# Tuning a helical minibinder against a Suppressor of forked protein

The target is a Suppressor of forked domain-containing protein from Mesangiospermae.

Target sequence: MRSVQHISSAPGFLAMYERTRQYTLADELLDRMTKRFKTSCNIWLRCIQLALKQSKDLEYIKSIVKCALLSIPQSKRIKFLSQTAILEFKRGVPEEGRSRFELILRESPKRTDLWSVYLDQVIKHL

Starting binder sequence: MTKEQEYPIYKALFPYLLHYRLYKLYKKKYEEDGGNSPELSRKVFDNAKAASEYAKLHLYLVKNA

Backbone model:
């Protein structure tokens, strides 16, 4: 049996579905998790990661980002966006990752830590 | 300073740092390869030139901010 019966066991089942490439089950579980844990930055990042692994189009990714930013606390927005950009570099869409870092840094240009992360990503994925 | 004044200054620094690090990376690879690769030699030169050009742009923006 691969269905999640209780939300408290969901992280274990999600990891299993991802490892076994059962993406339909993983997507269904993540939909439930985002409704239950809508302020969790990590759950939304799992949605991005899974969508990128499945090569979903740009508009699909943008819709997840939009929903996440409406739901997570303001204090988590930069963490969510920078981690999304890192995932975009990792999953072969570096142009989107660069654009996302530049949008973050236009609003927070003194964040030299984020300029450094951005630089590292560009060099790593040349 | 405002974000609008700061962003161009910090943004201009990024390509300088990028090309400087690529210059060092390709210089190391060129030396490790025995100093005989025209492709690596060109990458060393191009990145050194780009780093110099972006350093001048950064200085200009700082002086005119």
């Amino acid at each position: 049996m691969r269905s999640v019966q209780h939300i408290s066991s969901a992280p274990g089942f999600l990891a299993m579905y991802e490892r076994t490439r059962q993406y339909t089950l993983a997507d269904e579980l993540l939909d439930r998790m985002t409704k239950r844990f809508k302020t969790s930055c990590n759950i939304w990042l799992r949605c991005i990661q899974l969508a990128l692994k499945q090569s979903k189009d740009l508009e699909y990714i943008k819709s997840i980002v939009k929903c996440a930013l409406l739901s997570i606390p303001q204090s988590k927005r930069i963490k969510f966006l920078s981690q999304t950009a890192i995932l975009e570099f990792k999953r072969g869409v570096p142009e989107e990752g660069r654009s996302r870092f530049e949008l973050i840094l236009r609003e927070s240009p003194k964040r030299t830590d984020l300029w450094s992360v951005y630089l590292d990503q560009v060099i790593k994925h040349l | 300073m405002t974000k609008e004044q700061e962003y161009p200054i910090y943004k201009a620094l990024f390509p300088y740092l990028l090309h400087y690090r690529l210059y060092k990376l390709y210089k190391k690879k060129y030396e490790e390869d025995g100093g005989n690769s025209p492709e690596l030699s060109r990458k060393v030169f191009d990145n050194a030139k780009a780093a110099s050009e972006y350093a001048k742009l950064h200085l200009y923006l700082v002086k005119n901010a």

Every structure and effect described here is computed, not measured, and rests on how a predicted interface is rated.

## 1. Positions 3, 7 and 10

What happens if we change the binder's lysine 3 to glutamate, tyrosine 7 to glutamine and tyrosine 10 to arginine? All lie in its first helix, where Lys3 forms a salt bridge with target Glu107 and both tyrosines lean on target Pro109 and Trp115.

The variant scores far below the starting design, which remains our working design. It cannot be placed reliably on the target. Charge repulsion and the loss of aromatic packing could each contribute.

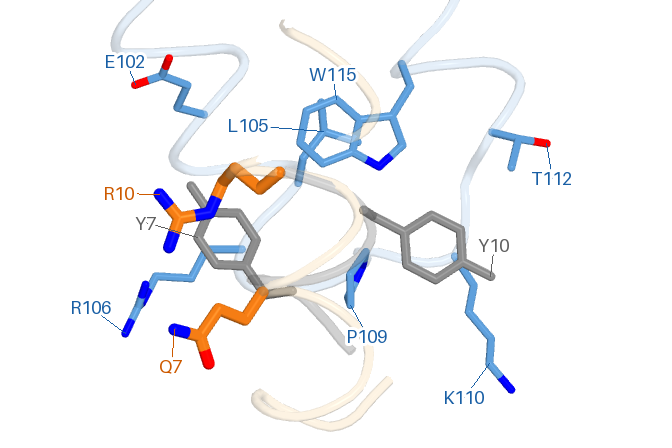
Tyrosine 7 to glutamine and tyrosine 10 to arginine, overlaid on the earlier pose near target Pro109 and Trp115, with old side chains gray, new ones orange and target residues blue. Dashes in these pictures mark polar contacts in a single prediction; the text counts only contacts that most of the models share.

## 2. Positions 43 and 44

In the binder's second helix, neither Lys43 nor Val44 keeps contact with the target. Does changing lysine 43 to leucine and valine 44 to isoleucine matter?

The score is essentially level, and the working design stays. The new side chains also miss the target, which probably explains the indifference.

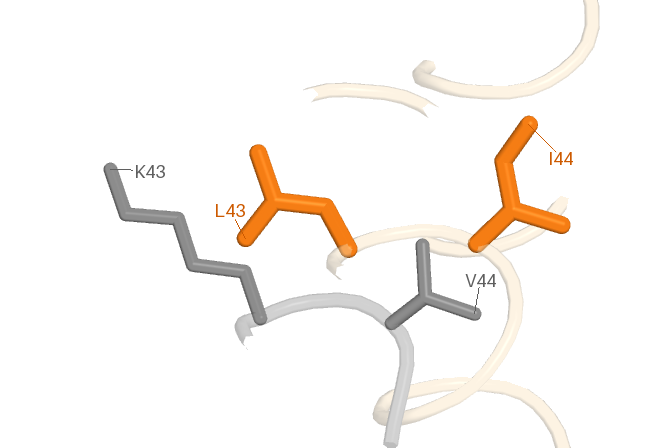
Lysine 43 to leucine and valine 44 to isoleucine, with no target residue in range.

## 3. Positions 14, 18 and 21

How about phenylalanine 14 to tyrosine, leucine 18 to threonine and arginine 21 to phenylalanine? Binder Phe14 nestles against target Trp115, Tyr118, Leu119 and Val122. Leu18 covers target Leu119, Val122 and Ile123, while Arg21 pairs with target Asp120.

This is expected to be a much weaker binder, and we discard it. Its placement becomes uncertain, plausibly because hydroxyl groups intrude on a hydrophobic surface just as a charge pair disappears.

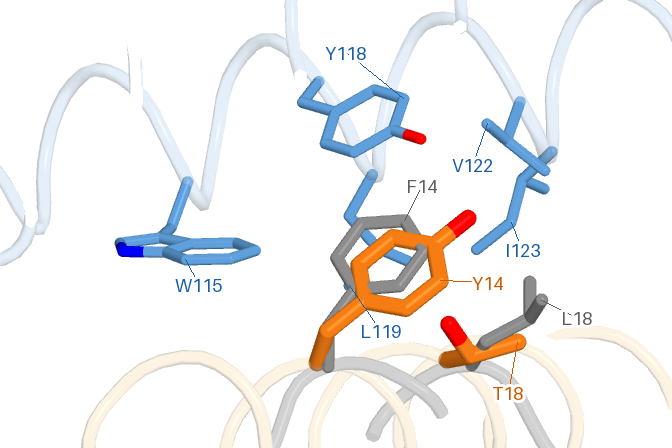
Phenylalanine 14 to tyrosine and leucine 18 to threonine, beside target Trp115, Tyr118, Leu119, Val122 and Ile123.

## 4. Positions 6 and 14

Binder Glu6 forms a salt bridge with target Lys110, and Phe14 occupies the hydrophobic patch. What follows from glutamate 6 to lysine with phenylalanine 14 to arginine?

Affinity is expected to fall sharply, so neither is kept. No dependable arrangement emerges. Lys6 would face a like charge, and Arg14 would bring a charge into greasy surroundings.

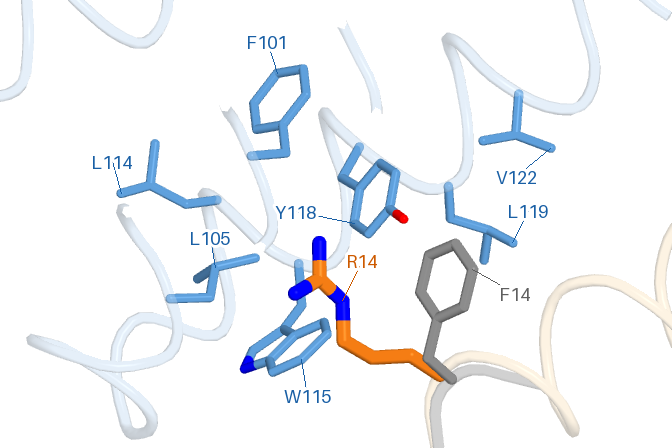
Phenylalanine 14 to arginine, overlaid on the earlier pose near target Trp115, Tyr118, Leu119 and Val122.

## 5. Positions 2 and 22

Suppose we change threonine 2 to serine and leucine 22 to alanine. Binder Thr2 lies in a loop without lasting target contact, while Leu22 rests on target Leu126. Where does the score go?

It hardly moves, and we keep the working design. Ala22 only grazes target Ile123 and Leu126, but binder Tyr26 now meets that leucine and may compensate.

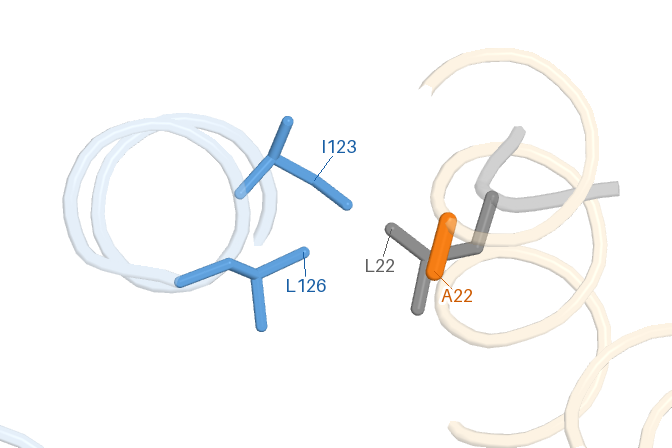
Leucine 22 to alanine, near target Ile123 and Leu126.

## 6. Positions 16, 55 and 59

What do you expect from tyrosine 16 to histidine, alanine 55 to glycine and leucine 59 to alanine? The first lies in the binder's first helix, the others in its second, and none steadily touches the target.

The variant scores above the working design and replaces it, so all three carry forward. The new residues also stay off the target, leaving the gain unexplained by contacts and impossible to assign to one substitution.

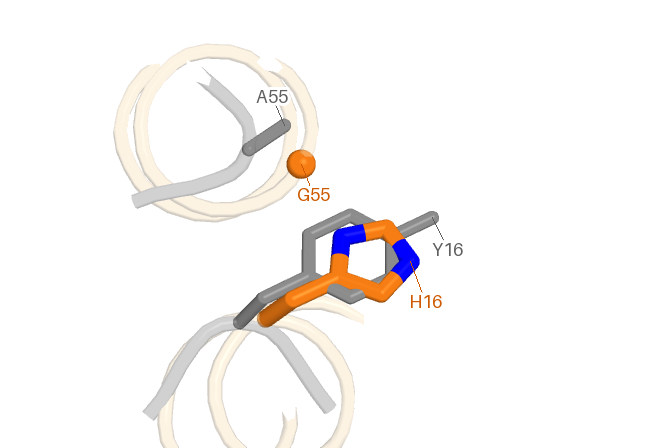
Tyrosine 16 to histidine and alanine 55 to glycine, with no target residue nearby.

## 7. Positions 6, 7 and 21

Next come glutamate 6 to aspartate, tyrosine 7 to leucine and arginine 21 to tyrosine. Binder Glu6 and Arg21 pair with target Lys110 and Asp120, and Tyr7 lies across target Leu105, Arg106, Pro109 and Trp115. How does this combination fare?

It scores far lower and is dropped. The predicted docking is unreliable. Aspartate keeps the charge but shortens the reach, leucine offers less surface, and tyrosine cannot make a salt bridge; any might matter.

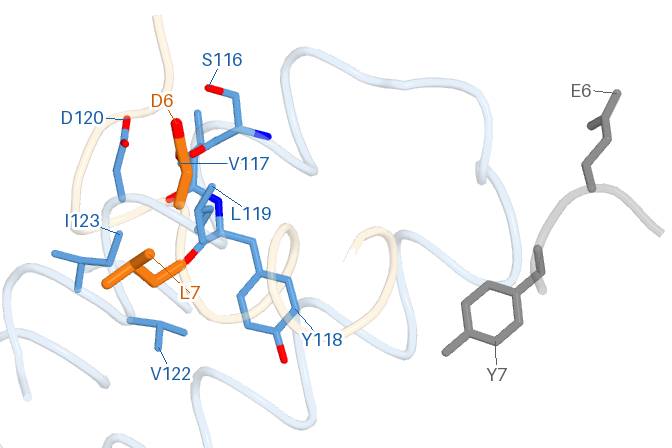
Tyrosine 7 to leucine and glutamate 6 to aspartate, overlaid on the earlier pose, with target Ser116 through Asp120, Val122 and Ile123 drawn.

## 8. Positions 17 and 22

Binder Leu17 just brushes target Leu119, and Leu22 meets target Leu126. What about leucine 17 to proline with leucine 22 to phenylalanine?

The pair is expected to reduce affinity greatly, and we leave it behind. The complex is poorly defined. Proline lacks the backbone hydrogen that a helix uses and may distort the binding helix, although the bulkier phenylalanine could share the blame.

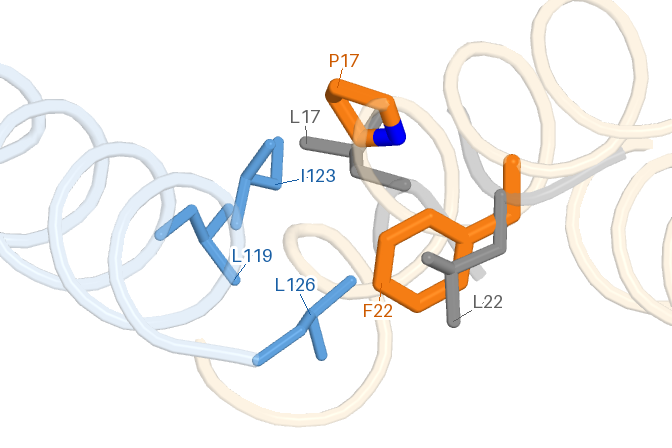
Leucine 22 to phenylalanine and leucine 17 to proline, near target Leu119, Ile123 and Leu126.

## 9. Positions 3 and 21

Binder Lys3 and Arg21 pair with target Glu107 and Asp120 at opposite ends of the interface. What if we change lysine 3 to tyrosine and arginine 21 to tyrosine?

We get a far weaker predicted binder, which is not kept. Tyr3 touches target Pro109 and Lys110, and Tyr21 touches target Ile123, but both salt bridges vanish. Binder Tyr10 also loses target Lys110, and Leu18 loses target Ile123. Aromatic contact seems a poor trade for these charge pairs.

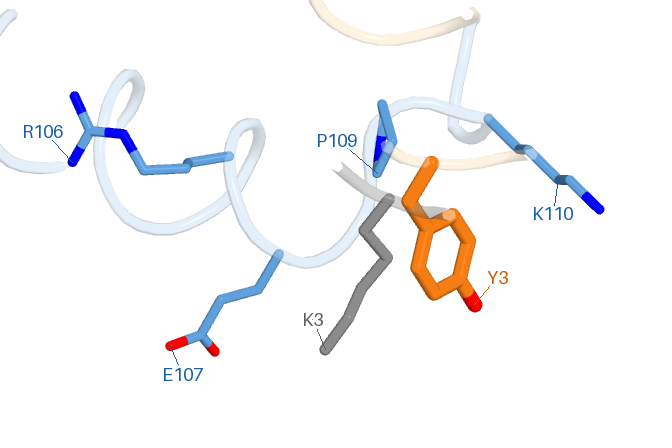
Lysine 3 to tyrosine, beside target Arg106, Glu107, Pro109 and Lys110.

## 10. Positions 25 and 37

What would leucine 25 to tyrosine and serine 37 to aspartate do? Binder Leu25 sits late in the first helix and Ser37 in a loop, neither in sustained contact with the target.

The variant scores far below the working design and is set aside. Tyr25 reaches target Leu126, while Asp37 stays clear. The contacts do not explain the drop, but they show that an added contact guarantees nothing.

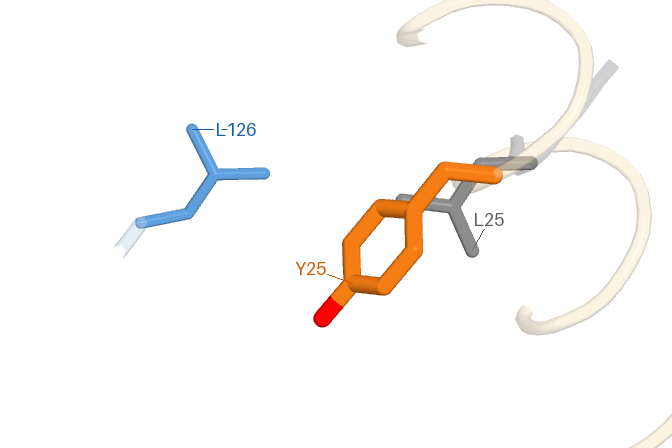
Leucine 25 to tyrosine, next to target Leu126.

## 11. Positions 6 and 7

Take glutamate 6 to lysine with tyrosine 7 to valine. Binder Glu6 pairs with target Lys110, while Tyr7 spans the surface from target Leu105 to Trp115. Which way does this go?

A much weaker binder is expected, so the working design stands. No trustworthy complex is predicted. Charge reversal may repel the target's lysine, and small, branched valine probably leaves the tyrosine's site underfilled.

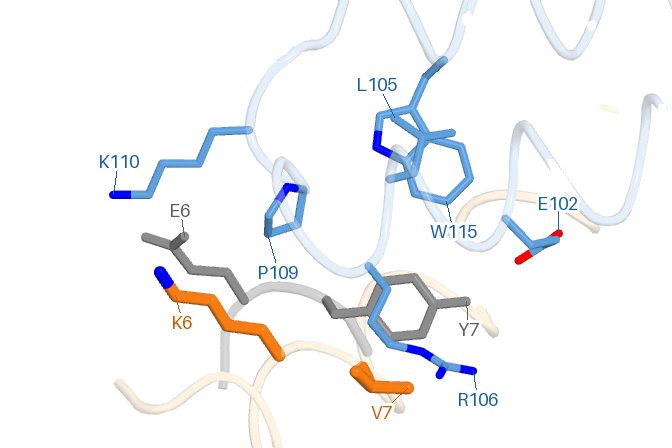
Tyrosine 7 to valine and glutamate 6 to lysine, near target Leu105, Arg106, Pro109, Lys110 and Trp115.

## 12. Positions 8 and 44

Binder Pro8, in the first helix, and Val44, in the second, make no regular target contact. What comes of proline 8 to alanine with valine 44 to isoleucine?

Together they are expected to enhance affinity, and both enter the working design. Neither engages the target, but binder Lys3 gains a hydrogen bond to the backbone of target Glu107. Meanwhile, binder Tyr10 loses target Lys110 and Arg21 loses target Leu119. Removing proline may regularize the helix; Ile44 brought no evident gain in step 2, though with a different partner.

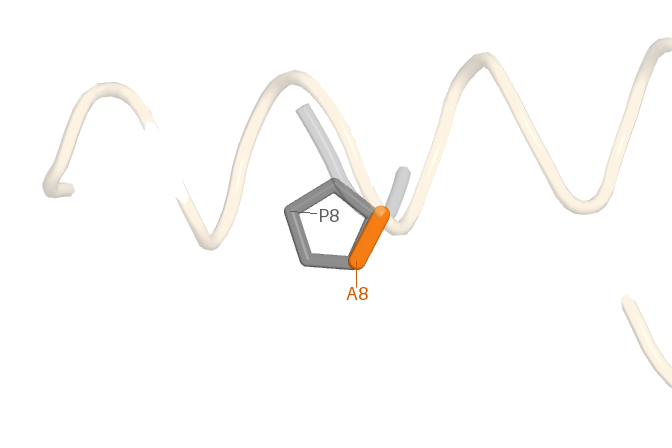
Proline 8 to alanine, with no target residue close enough to draw.

## 13. Positions 10 and 14

Binder Tyr10 now rests against target Pro109, Thr112 and Trp115, and Phe14 still fills its patch. How do tyrosine 10 to asparagine and phenylalanine 14 to tryptophan compare?

They score far lower, and neither is retained. Asn10 hydrogen-bonds to the backbone of target Pro109 and touches Trp115, but loses Thr112. Trp14 keeps target Trp115 and Leu119 while exchanging Tyr118 and Val122 for Ser116. Perhaps one side chain is too small and the other too large.

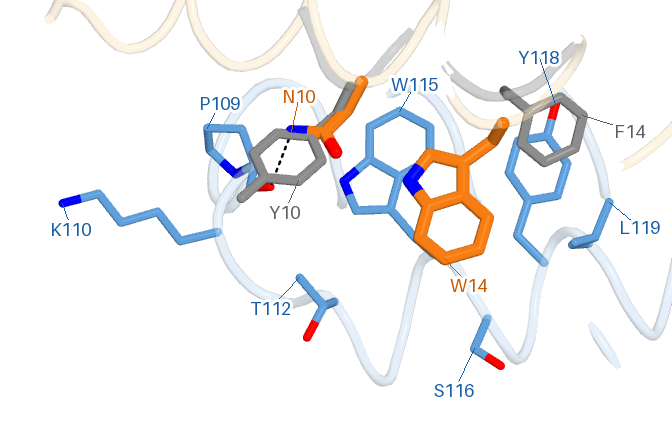
Phenylalanine 14 to tryptophan and tyrosine 10 to asparagine, near target Pro109, Thr112, Trp115, Ser116 and Leu119.

## 14. Positions 15 and 41

And proline 15 to leucine with serine 41 to alanine? These sit in the binder's first and second helices respectively, without persistent target contacts.

This variant is expected to be a stronger binder and becomes the working design. Both new residues remain off the target. Elsewhere, binder Tyr10 regains target Lys110, Lys11 gains target Trp115 and Leu22 gains target Ile123, while Tyr7 loses target Pro109. Both substitutions favor helix formation, so either might help seat the interface.

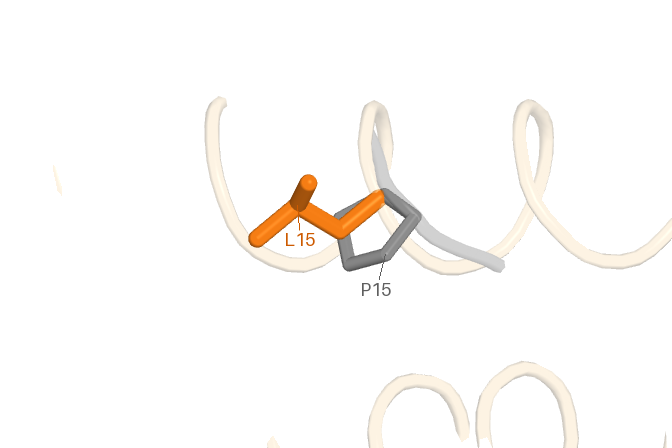
Proline 15 to leucine, with no target residue in range.

## 15. Positions 6, 14 and 17

Consider glutamate 6 to alanine, phenylalanine 14 to lysine and leucine 17 to lysine. Binder Glu6 pairs with target Lys110, while Phe14 and Leu17 both touch target Leu119. What is your guess?

Expected affinity drops steeply, and we carry none forward. The binder finds no convincing position, probably because a salt bridge is removed and charges arrive at a nonpolar surface.

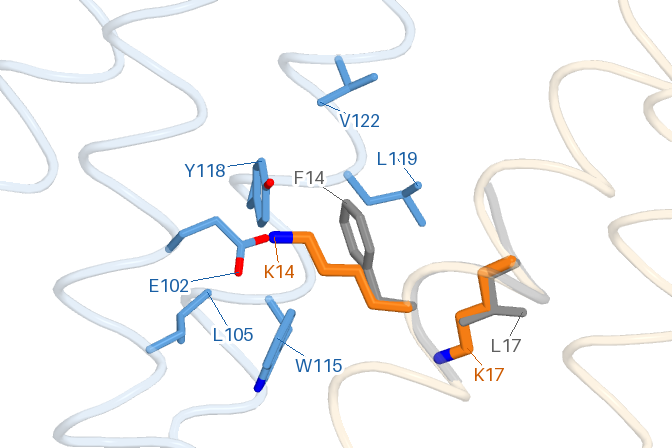
Phenylalanine 14 to lysine and leucine 17 to lysine, overlaid on the earlier pose near target Trp115, Tyr118, Leu119 and Val122.

## 16. Positions 14 and 21

What about phenylalanine 14 to glutamine with arginine 21 to valine? Binder Phe14 contacts target Trp115, Tyr118 and Leu119; Arg21 lies along target Leu119 and Ile123 and pairs with Asp120.

The result scores far below the working design and is dropped. Gln14 retains only target Trp115, and Val21 only target Ile123. Binder Lys3 also loses target Pro109, and Leu22 loses target Ile123. The thinner packing and missing salt bridge likely account for the decline.

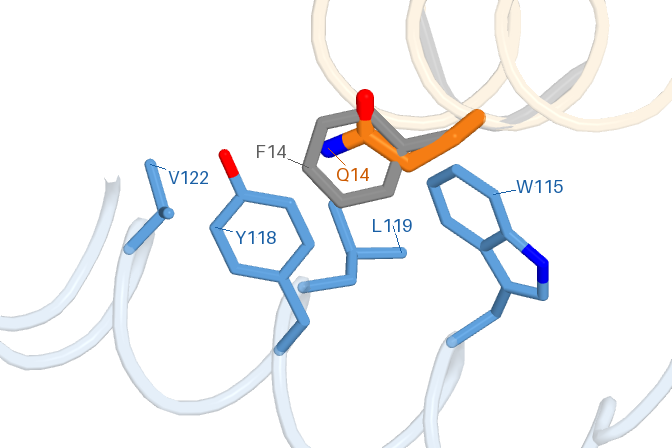
Phenylalanine 14 to glutamine, beside target Trp115, Tyr118, Leu119 and Val122.

## 17. Positions 22 and 44

Binder Leu22 now touches target Ile123 and Leu126, while Ile44 stays off the interface. What happens with leucine 22 to alanine and isoleucine 44 to valine?

Expected affinity is about unchanged, and the working design stays. As in step 5, Ala22 makes only glancing contact and binder Tyr26 meets target Leu126. The apparent tolerance at position 44 also hints that Ala8 mattered more in step 12.

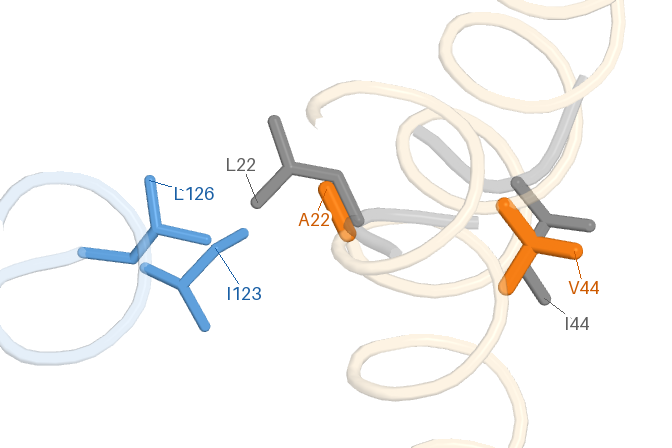
Leucine 22 to alanine and isoleucine 44 to valine, with target Ile123 and Leu126 drawn.

## 18. Positions 7 and 11

How does the design respond to tyrosine 7 to glutamine and lysine 11 to arginine? Binder Tyr7 now hydrogen-bonds to target Glu102 and lies against Leu105, Arg106 and Trp115. Lys11 forms a salt bridge with that glutamate and also touches target Trp115.

The variant scores below the working design and is not adopted. Arg11 preserves the lysine's contacts, whereas Gln7 touches only target Pro109, making the missing tyrosine the likelier cause.

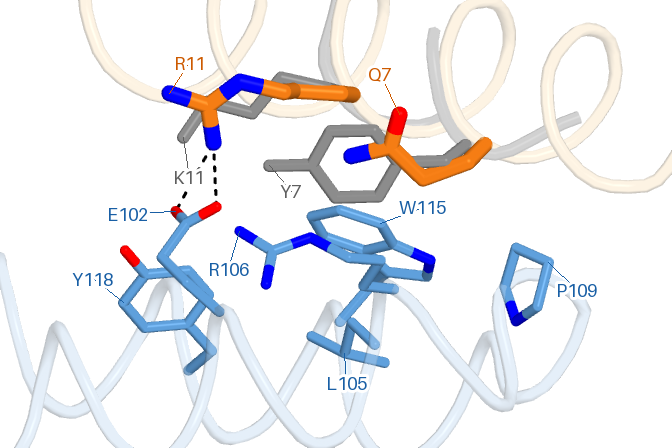
Tyrosine 7 to glutamine and lysine 11 to arginine, near target Glu102, Leu105, Arg106, Pro109 and Trp115.

## What this target wants

The best design comes from step 14 and combines the substitutions of steps 6, 12 and 14. It scores far above the start, with a confidently predicted interface.

Final binder sequence: MTKEQEYAIYKALFLHLLHYRLYKLYKKKYEEDGGNSPELARKIFDNAKAASEYGKLHAYLVKNA

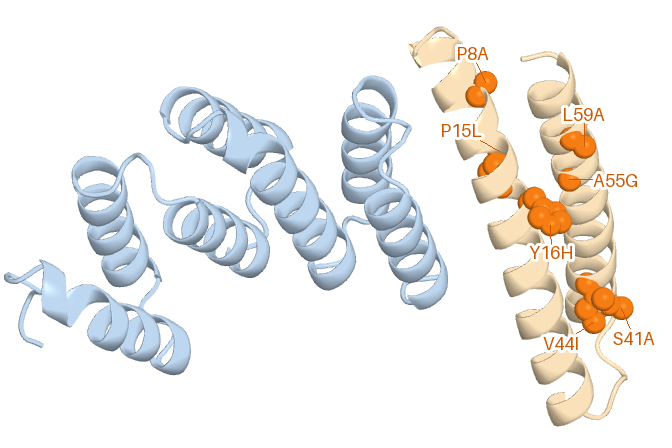
The final complex, with the target pale blue, the binder pale orange and side chains that differ from the start as orange spheres.

The predictions favor one binder helix with a hydrophobic core flanked by charges. Its Tyr7, Tyr10 and Phe14 surround target Trp115, and Leu17 and Leu18 extend the packing over target Leu119, with Leu18 also covering Val122 and Ile123. Binder Lys3, Glu6, Lys11 and Arg21 complement target Glu107, Lys110, Glu102 and Asp120, respectively. Position 22 appears to tolerate alanine.

Substitutions came in groups, so individual preferences remain inferences. Still, the predictions argue against reversing or removing those charges, shrinking either tyrosine, or replacing Phe14, even with another aromatic residue. Every predicted gain came from positions off the interface, and the pattern favors keeping the contact residues while clearing proline from the helix that presents them.